Student: The target is an AraC family ligand binding domain-containing protein from Streptomyces: MEQALWTRARLGRCGPSLDLLTARFDKHVYSPHAHDEFTVGVCVGGSEVIDYRGGHIRTGPGSIVVLAPDEVHTGGPGNATDGYAYRALYADTTLLTEGTLGGLPHFREPLIDDPELAAAILSTHTELSACPDPLETESR

The starting nanobody is: EVQLVESGGGLVQTGDSLRLSCAASGSTSSILVSAWFRQAPGKQRELVARVKYNGKTEYADFAKVRFTISRDTAKQTVYLQMSSLRPEDTAVYYCAVGTLFRDYWGQGTQVTVSS

Structure prediction before any mutation:
């Protein structure tokens, strides 16, 4: 069953907002598109193929995908049977850099295979999704 | 949100050892890096050591031989073991953690090393 659940969360009481996606698709294919935001996604099920920067990214569970702002990409099932499921954060690049003490990944590669980093990203996504901006969420 | 509580500071003599503790609570599963910083009077805050989510550690030059950072993930606690303490190690020691979006800081614990 295909689902796309969007949530808008706020970082702190007066902080900036970001968009969060929890998605599961069987056959859905995204046409070429771009976002104003920096995208970080973690595959949680199945496999996705993403056309990006003239190449193909193929994901599996635990894969981290990083898409730079304003860069064209696609998305679709990586095989005929499993569909694909992922959780994504859409954030201004400055939000990611402001939260570091050094020694964190800079998210420079479009595909990252790092299970512990993926788990931390998913943990952040879950916690933010559970505490959405109540008025903004209801209007969507 | 992450809350940090440091403990273990105090007054010691040159040559003594101390272990600082930093207990984290709240959204601790989102922590990607844990670190100790220190600030002596009239000086800038400086890194002592950090440990990343993958277990890799990095130390300031003054700390490489005498100090060890470690993490107990079951207790959500980060330690700084300090050995062979010197008067120049006198400072307020701060625990800090970083997530994707924010750093969180403890209030600090005083370490004073007398001659």

Tutor: Every structure and binding effect here is inferred by computation, not observed.

Student: The first round changes binder Leu100 to Asn, Phe101 to Leu and Asp103 to Thr, numbering sequentially along each chain. Does that reduce the binder's hold on the target?

Tutor: Yes, the predicted hold is greatly reduced. In the starting CDR3 loop, Leu100 rests against target Phe107 and Ile121, Phe101 fills a leucine-rich pocket, and Asp103 lies against target Thr100 and Leu101. The variant has no reliable placement. Losing hydrophobic bulk is a plausible cause, but the three changes cannot be separated.

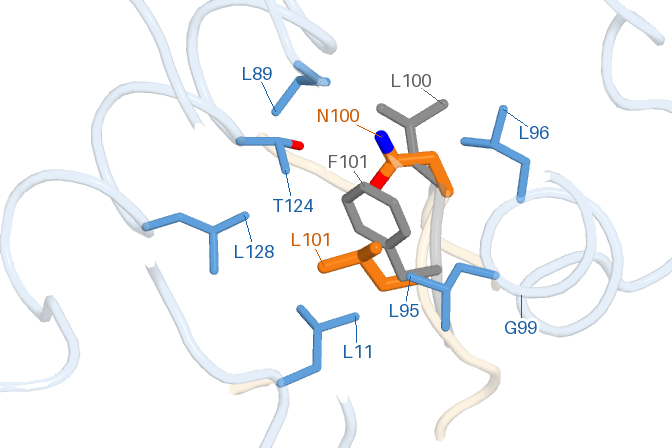
Binder Phe101 to Leu and Leu100 to Asn are overlaid on the earlier pose, old side chains gray and new ones orange, with target residues including Leu11, Leu95 and Leu96 in blue. These views use one predicted model apiece and draw its polar contacts as dashes; a bond that most other predictions lack is treated as absent in the text.

Student: Back on the starting design, do Ser30 to Trp, Ala96 to Met and Asp103 to Trp impair binding?

Tutor: Yes, predicted binding is severely impaired. Ser30 in CDR1 grazes the target helix around Ser123 and Glu127, while binder Ala96 and Asp103 both touch target Leu101. All three replacements are larger, so crowding may explain why no dependable pose emerges.

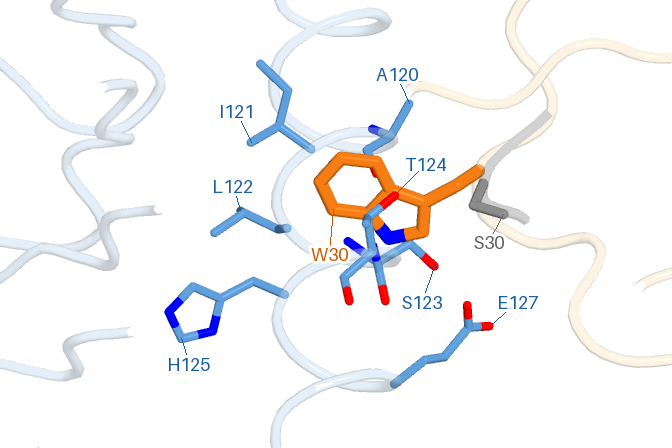
Binder Ser30 to Trp is overlaid on the earlier pose beside target Ala120, Ser123, Thr124 and Glu127.

Student: Do Leu32 to Tyr and Asn54 to Tyr disrupt the binder's association with the target?

Tutor: Yes, modelled association is badly disrupted. Leu32 in CDR1 sits on a hydrophobic patch of target Leu104, Leu117 and Ala120, and Asn54 in CDR2 just reaches target Glu116. A tyrosine may be too large for that patch, though the new contacts are uncertain and either change could be responsible.

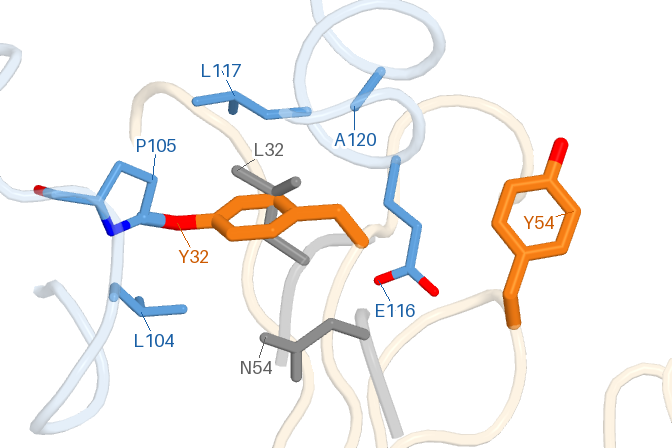
Binder Leu32 to Tyr and Asn54 to Tyr appear with target Leu104, Glu116, Leu117 and Ala120.

Student: Does binder Phe101 to Met, on its own, loosen the hold?

Tutor: No, the predicted hold is about the same, and the starting design remains the current lead. Methionine keeps target Leu11, Leu18 and Leu95 but gives up the rest of the pocket, including Leu96 and Leu128. A flexible hydrophobic chain seems an adequate substitute, although the contacts do not explain why the loss costs so little.

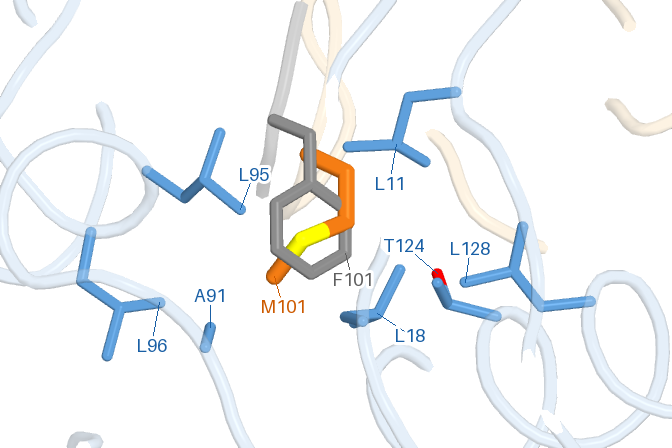
Binder Phe101 to Met is shown among target Leu11, Leu18, Leu95 and Leu128.

Student: Does binder Asp103 to Ser impair binding?

Tutor: No, predicted binding is left essentially intact, but the change is not kept. Serine still touches target Leu101 while losing Thr100, which suggests that the aspartate's charge adds little in this design.

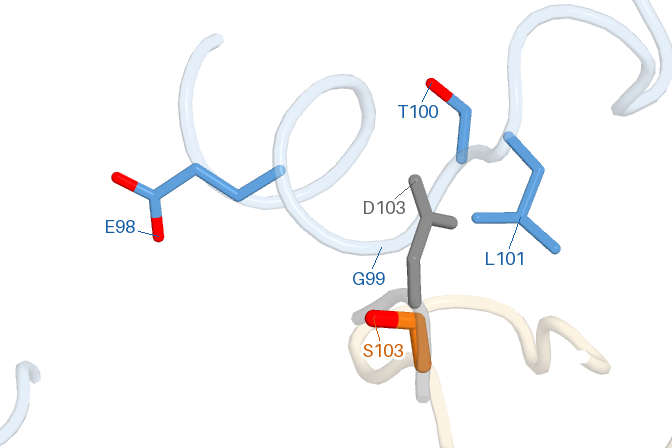
Binder Asp103 to Ser is shown beside target Gly99, Thr100 and Leu101.

Student: Do Thr99 to Asn and Arg102 to Leu, both in CDR3, disrupt association?

Tutor: Yes, association is predicted to suffer greatly, with no trustworthy pose. Binder Thr99 only brushes target Thr100 and Leu104, and Arg102 has no consistent partner, so the contacts do not explain this. The shape of the loop may be affected.

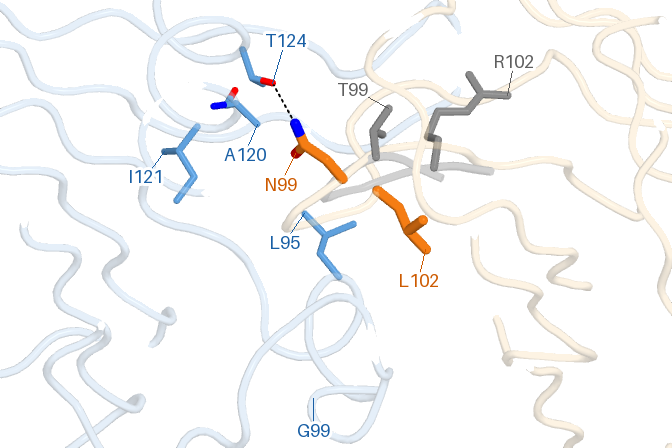
Binder Arg102 to Leu and Thr99 to Asn appear with target Leu95, Gly99, Ile121 and Thr124.

Student: Does binder Asp103 to Glu reduce the hold?

Tutor: No, the predicted hold becomes firmer, and this is now the current lead. Glutamate still lies against target Thr100 and Leu101, and it adds hydrogen bonds to the backbone of both. The charge is unchanged, so the likely advantage is reach: an extra methylene can bring the carboxylate up to the backbone NH groups of this target loop.

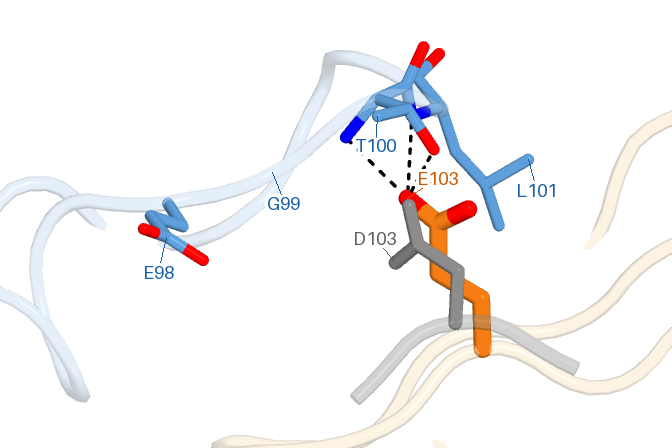
Binder Asp103 to Glu is shown with target Glu98, Gly99, Thr100 and Leu101.

Student: With Glu103 in place, do binder Thr99 to Gln and Leu100 to Met impair binding?

Tutor: No, they improve predicted binding, and both join the current lead. Leu100 touches target Phe107 and Ile121, whereas methionine keeps Phe107 and reaches Val40, Leu89 and Leu96, perhaps because an unbranched chain threads further between hydrophobic residues. Binder position 99 stays marginal, skimming target Leu104 and now Glu127. Elsewhere, binder Ser30 settles against target Ser123 and Thr124 and hydrogen bonds to Glu127, while binder Ser27 loses its bond to that glutamate and binder Trp105 leaves target Leu101. Neither change can take the credit alone.

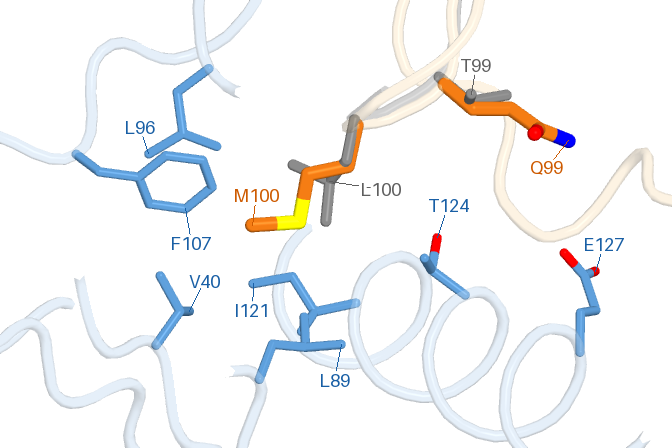
Binder Leu100 to Met and Thr99 to Gln appear with target Val40, Leu89, Leu96, Phe107 and Glu127.

Student: Do binder Leu32 to Asp, Gln99 to Glu and Phe101 to Leu disrupt association?

Tutor: Yes, computed association is heavily disrupted, and the binder's position becomes uncertain. Leu32 lies against target Leu104, Pro105 and Ala120, where burying a charge should be costly. Binder Glu99 might also repel target Glu127, and leucine offers the pocket less surface than Phe101. Any of these could contribute.

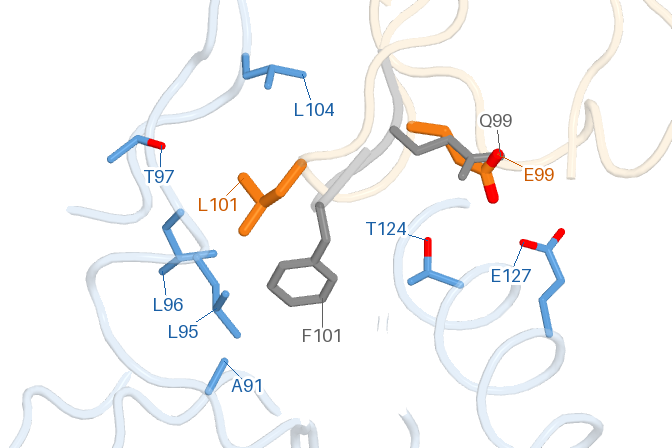
Binder Phe101 to Leu and Gln99 to Glu are overlaid on the earlier pose near target Leu95, Leu96, Leu104 and Glu127.

Student: Do binder Ser30 to Gly, Val33 to Ile and Glu103 to Thr weaken the hold?

Tutor: Yes, the expected hold is far weaker, without a convincing pose. Glycine lacks the hydroxyl that Ser30 offers target Glu127, and threonine is probably too short to reproduce the bonds from Glu103 to the target backbone. Isoleucine also adds bulk where Val33 meets target Leu101 and Leu104. Their separate costs are unknown.

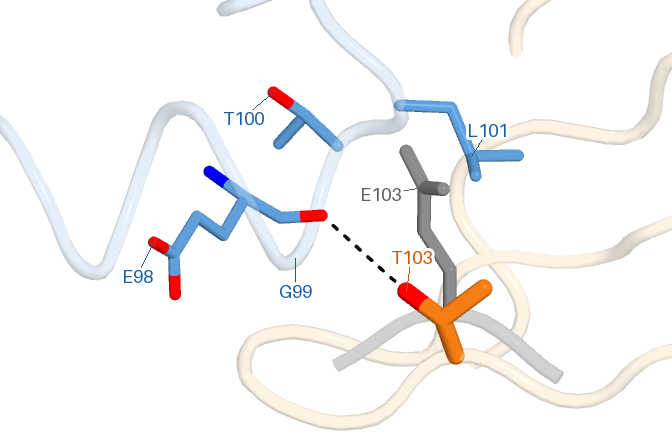
Binder Glu103 to Thr is shown beside target Gly99, Thr100 and Leu101.

Student: Do binder Tyr53 to Val, Ala96 to Gly and Arg102 to Lys impair binding?

Tutor: No, predicted binding improves, and all three enter the current lead. In CDR2, Val53 keeps the tyrosine's contacts with target Glu116 and Leu117 but drops Asp114, which now hydrogen bonds to binder Asn54 instead. Gly96, like the alanine, hardly reaches target Leu101, and Lys102 loses the arginine's contact with target Leu11. Binder Val33 gains target Gly103, and binder Glu103 adds a bond to the backbone of target Gly99, while Met100 and Phe101 lose target Val40 and Leu89 respectively. Smaller side chains may let the binder settle differently, but no single change is isolated.

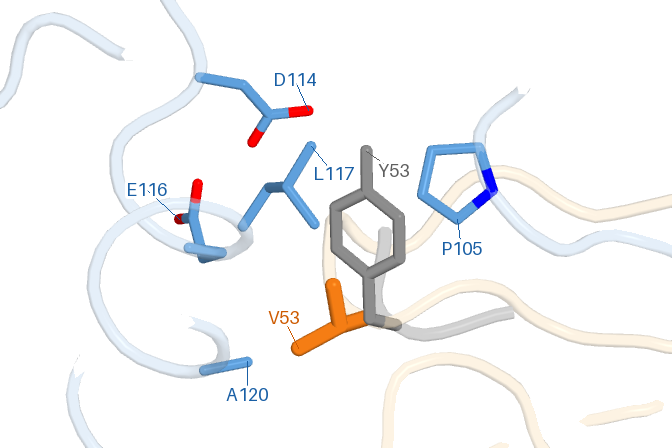
Binder Tyr53 to Val is shown with target Asp114, Glu116 and Leu117.

Student: Does binder Val33 to Asn disrupt association?

Tutor: Yes, modelled association is severely disrupted, leaving no clear binding pose. Valine nestles against target Leu101, Gly103 and Leu104. Asparagine is of similar size but polar, and it would probably shed water there without finding good hydrogen bond partners. Since this change comes alone, it points directly to the importance of this CDR1 position.

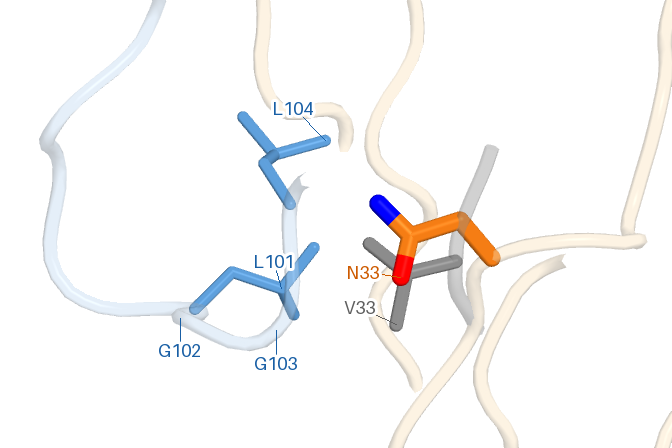
Binder Val33 to Asn is overlaid on the earlier pose beside target Leu101, Gly103 and Leu104.

Student: Do binder Lys52 to Thr, Asn54 to Ser and Gly98 to Ala reduce the hold?

Tutor: Yes, the predicted hold is reduced, so the current lead stands. Thr52 loses the lysine's contact with target Gly103, and Ser54 keeps the hydrogen bond to target Asp114 but not the packing. Ala98 presses on target Leu101, which glycine only grazes, while binder Val33 and Ala35 lose that leucine and binder Arg50 loses its packing against target Gly102. The new contact may come at the expense of several existing ones.

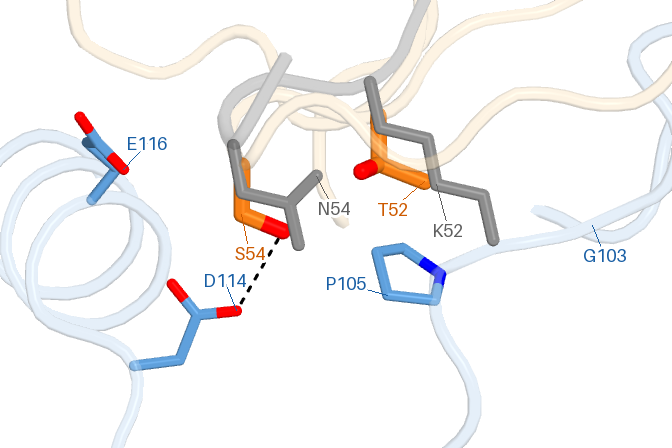
Binder Asn54 to Ser and Lys52 to Thr appear with target Gly103, Pro105, Asp114 and Glu116.

Student: Does binder Met100 to Trp impair binding?

Tutor: Yes, predicted binding is greatly impaired. Methionine fits among target Leu89, Leu96, Phe107 and Ile121, whereas the tryptophan variant cannot be placed with confidence. Both leucine and methionine are accommodated here, so the large, rigid ring probably exceeds the available room.

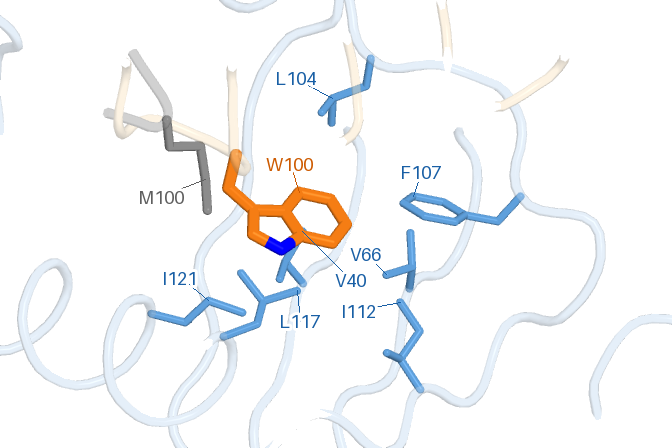
Binder Met100 to Trp is shown among target Val40, Phe107, Leu117 and Ile121.

Student: Do binder Ser30 to Leu, Val53 to Leu and Glu103 to Ile disrupt association?

Tutor: Yes, association is expected to be far poorer, and no reliable pose appears. Hydrocarbon side chains cannot hydrogen bond to target Glu127 or to the backbone from Gly99 to Leu101, the partners of binder Ser30 and Glu103. Leu53 also adds bulk beside target Glu116 and Leu117. Lost polar anchors are a reasonable, unproven explanation.

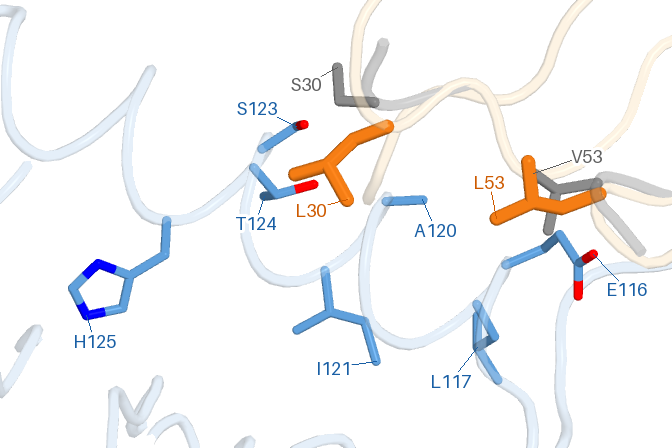
Binder Ser30 to Leu and Val53 to Leu are overlaid on the earlier pose along target Glu116, Leu117, Ser123 and Thr124.

Student: Does binder Glu103 to Asp loosen the hold?

Tutor: Yes, the predicted hold falls sharply, and the pose becomes uncertain. Glutamate bonds to the backbone of target Gly99, Thr100 and Leu101, and aspartate presumably falls short. Yet the starting design has a defined pose with aspartate or serine here, so the intervening changes may have made the binder more dependent on the longer reach.

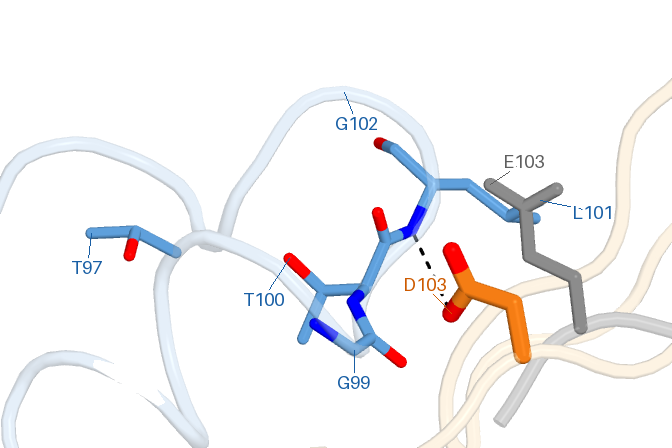
Binder Glu103 to Asp is shown beside target Gly99, Thr100 and Leu101.

Student: Do binder Val33 to Pro and Phe101 to Leu impair binding?

Tutor: Yes, computed binding is badly impaired, with no credible placement. Proline could distort the backbone where Val33 meets target Leu101 and Leu104, and leucine may underfill the pocket lined by target Leu11, Leu18 and Leu95. Every variant with Phe101 to Leu fares poorly, but that change never comes alone, so its own effect is unresolved.

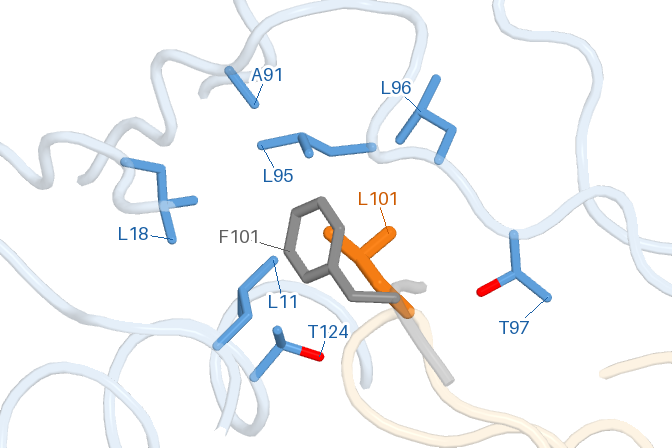
Binder Phe101 to Leu is overlaid on the earlier pose among target Leu11, Leu18, Ala91, Leu95 and Leu96.

Student: Which design is best overall?

Tutor: The current lead, which is predicted to bind far better than the start and has a confidently modelled interface. It carries Tyr53 to Val, Ala96 to Gly, Thr99 to Gln, Leu100 to Met, Arg102 to Lys and Asp103 to Glu.

Its sequence is: EVQLVESGGGLVQTGDSLRLSCAASGSTSSILVSAWFRQAPGKQRELVARVKVNGKTEYADFAKVRFTISRDTAKQTVYLQMSSLRPEDTAVYYCGVGQMFKEYWGQGTQVTVSS

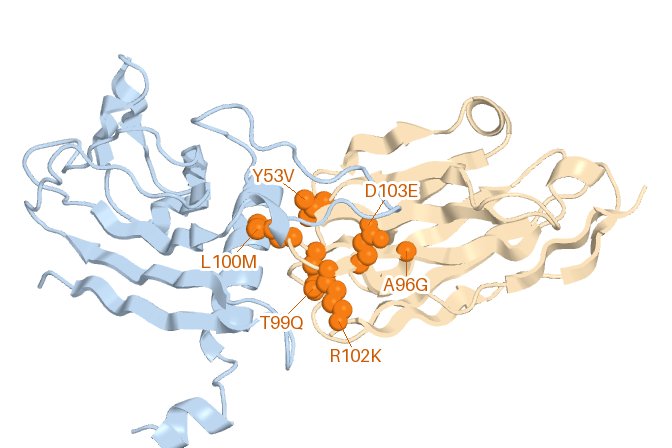
The whole final complex shows the target in pale blue and the binder in pale orange, with side chains that differ from the start as orange spheres.

Student: What does this target want from a binder?

Tutor: The predictions favor a fitted hydrophobic center. In CDR3, that means a flexible Met100 against target Leu96, Phe107 and Ile121, and Phe101 in the leucine-rich pocket, where methionine is also tolerated in the starting design. In CDR1, aliphatic Leu32 and Val33 cover target Leu104, while binder Val33, Ala35, Phe37 and Trp105 surround target Leu101.

Around that center, they favor hydrogen bonds with enough reach, most clearly from binder Glu103 to the target backbone at Gly99 through Leu101. Binder Ser30, Arg50 and Asn54 bond to target Glu127, the Leu101 backbone and Asp114 respectively, though none is changed in isolation.

The clearest things to avoid in the binder are tryptophan at 100, polar asparagine at 33 and shortening Glu103 to Asp. Less certainly, the combined changes argue against charge or extra bulk at 32, and against replacing the polar side chains at 30 and 103 with hydrophobic ones.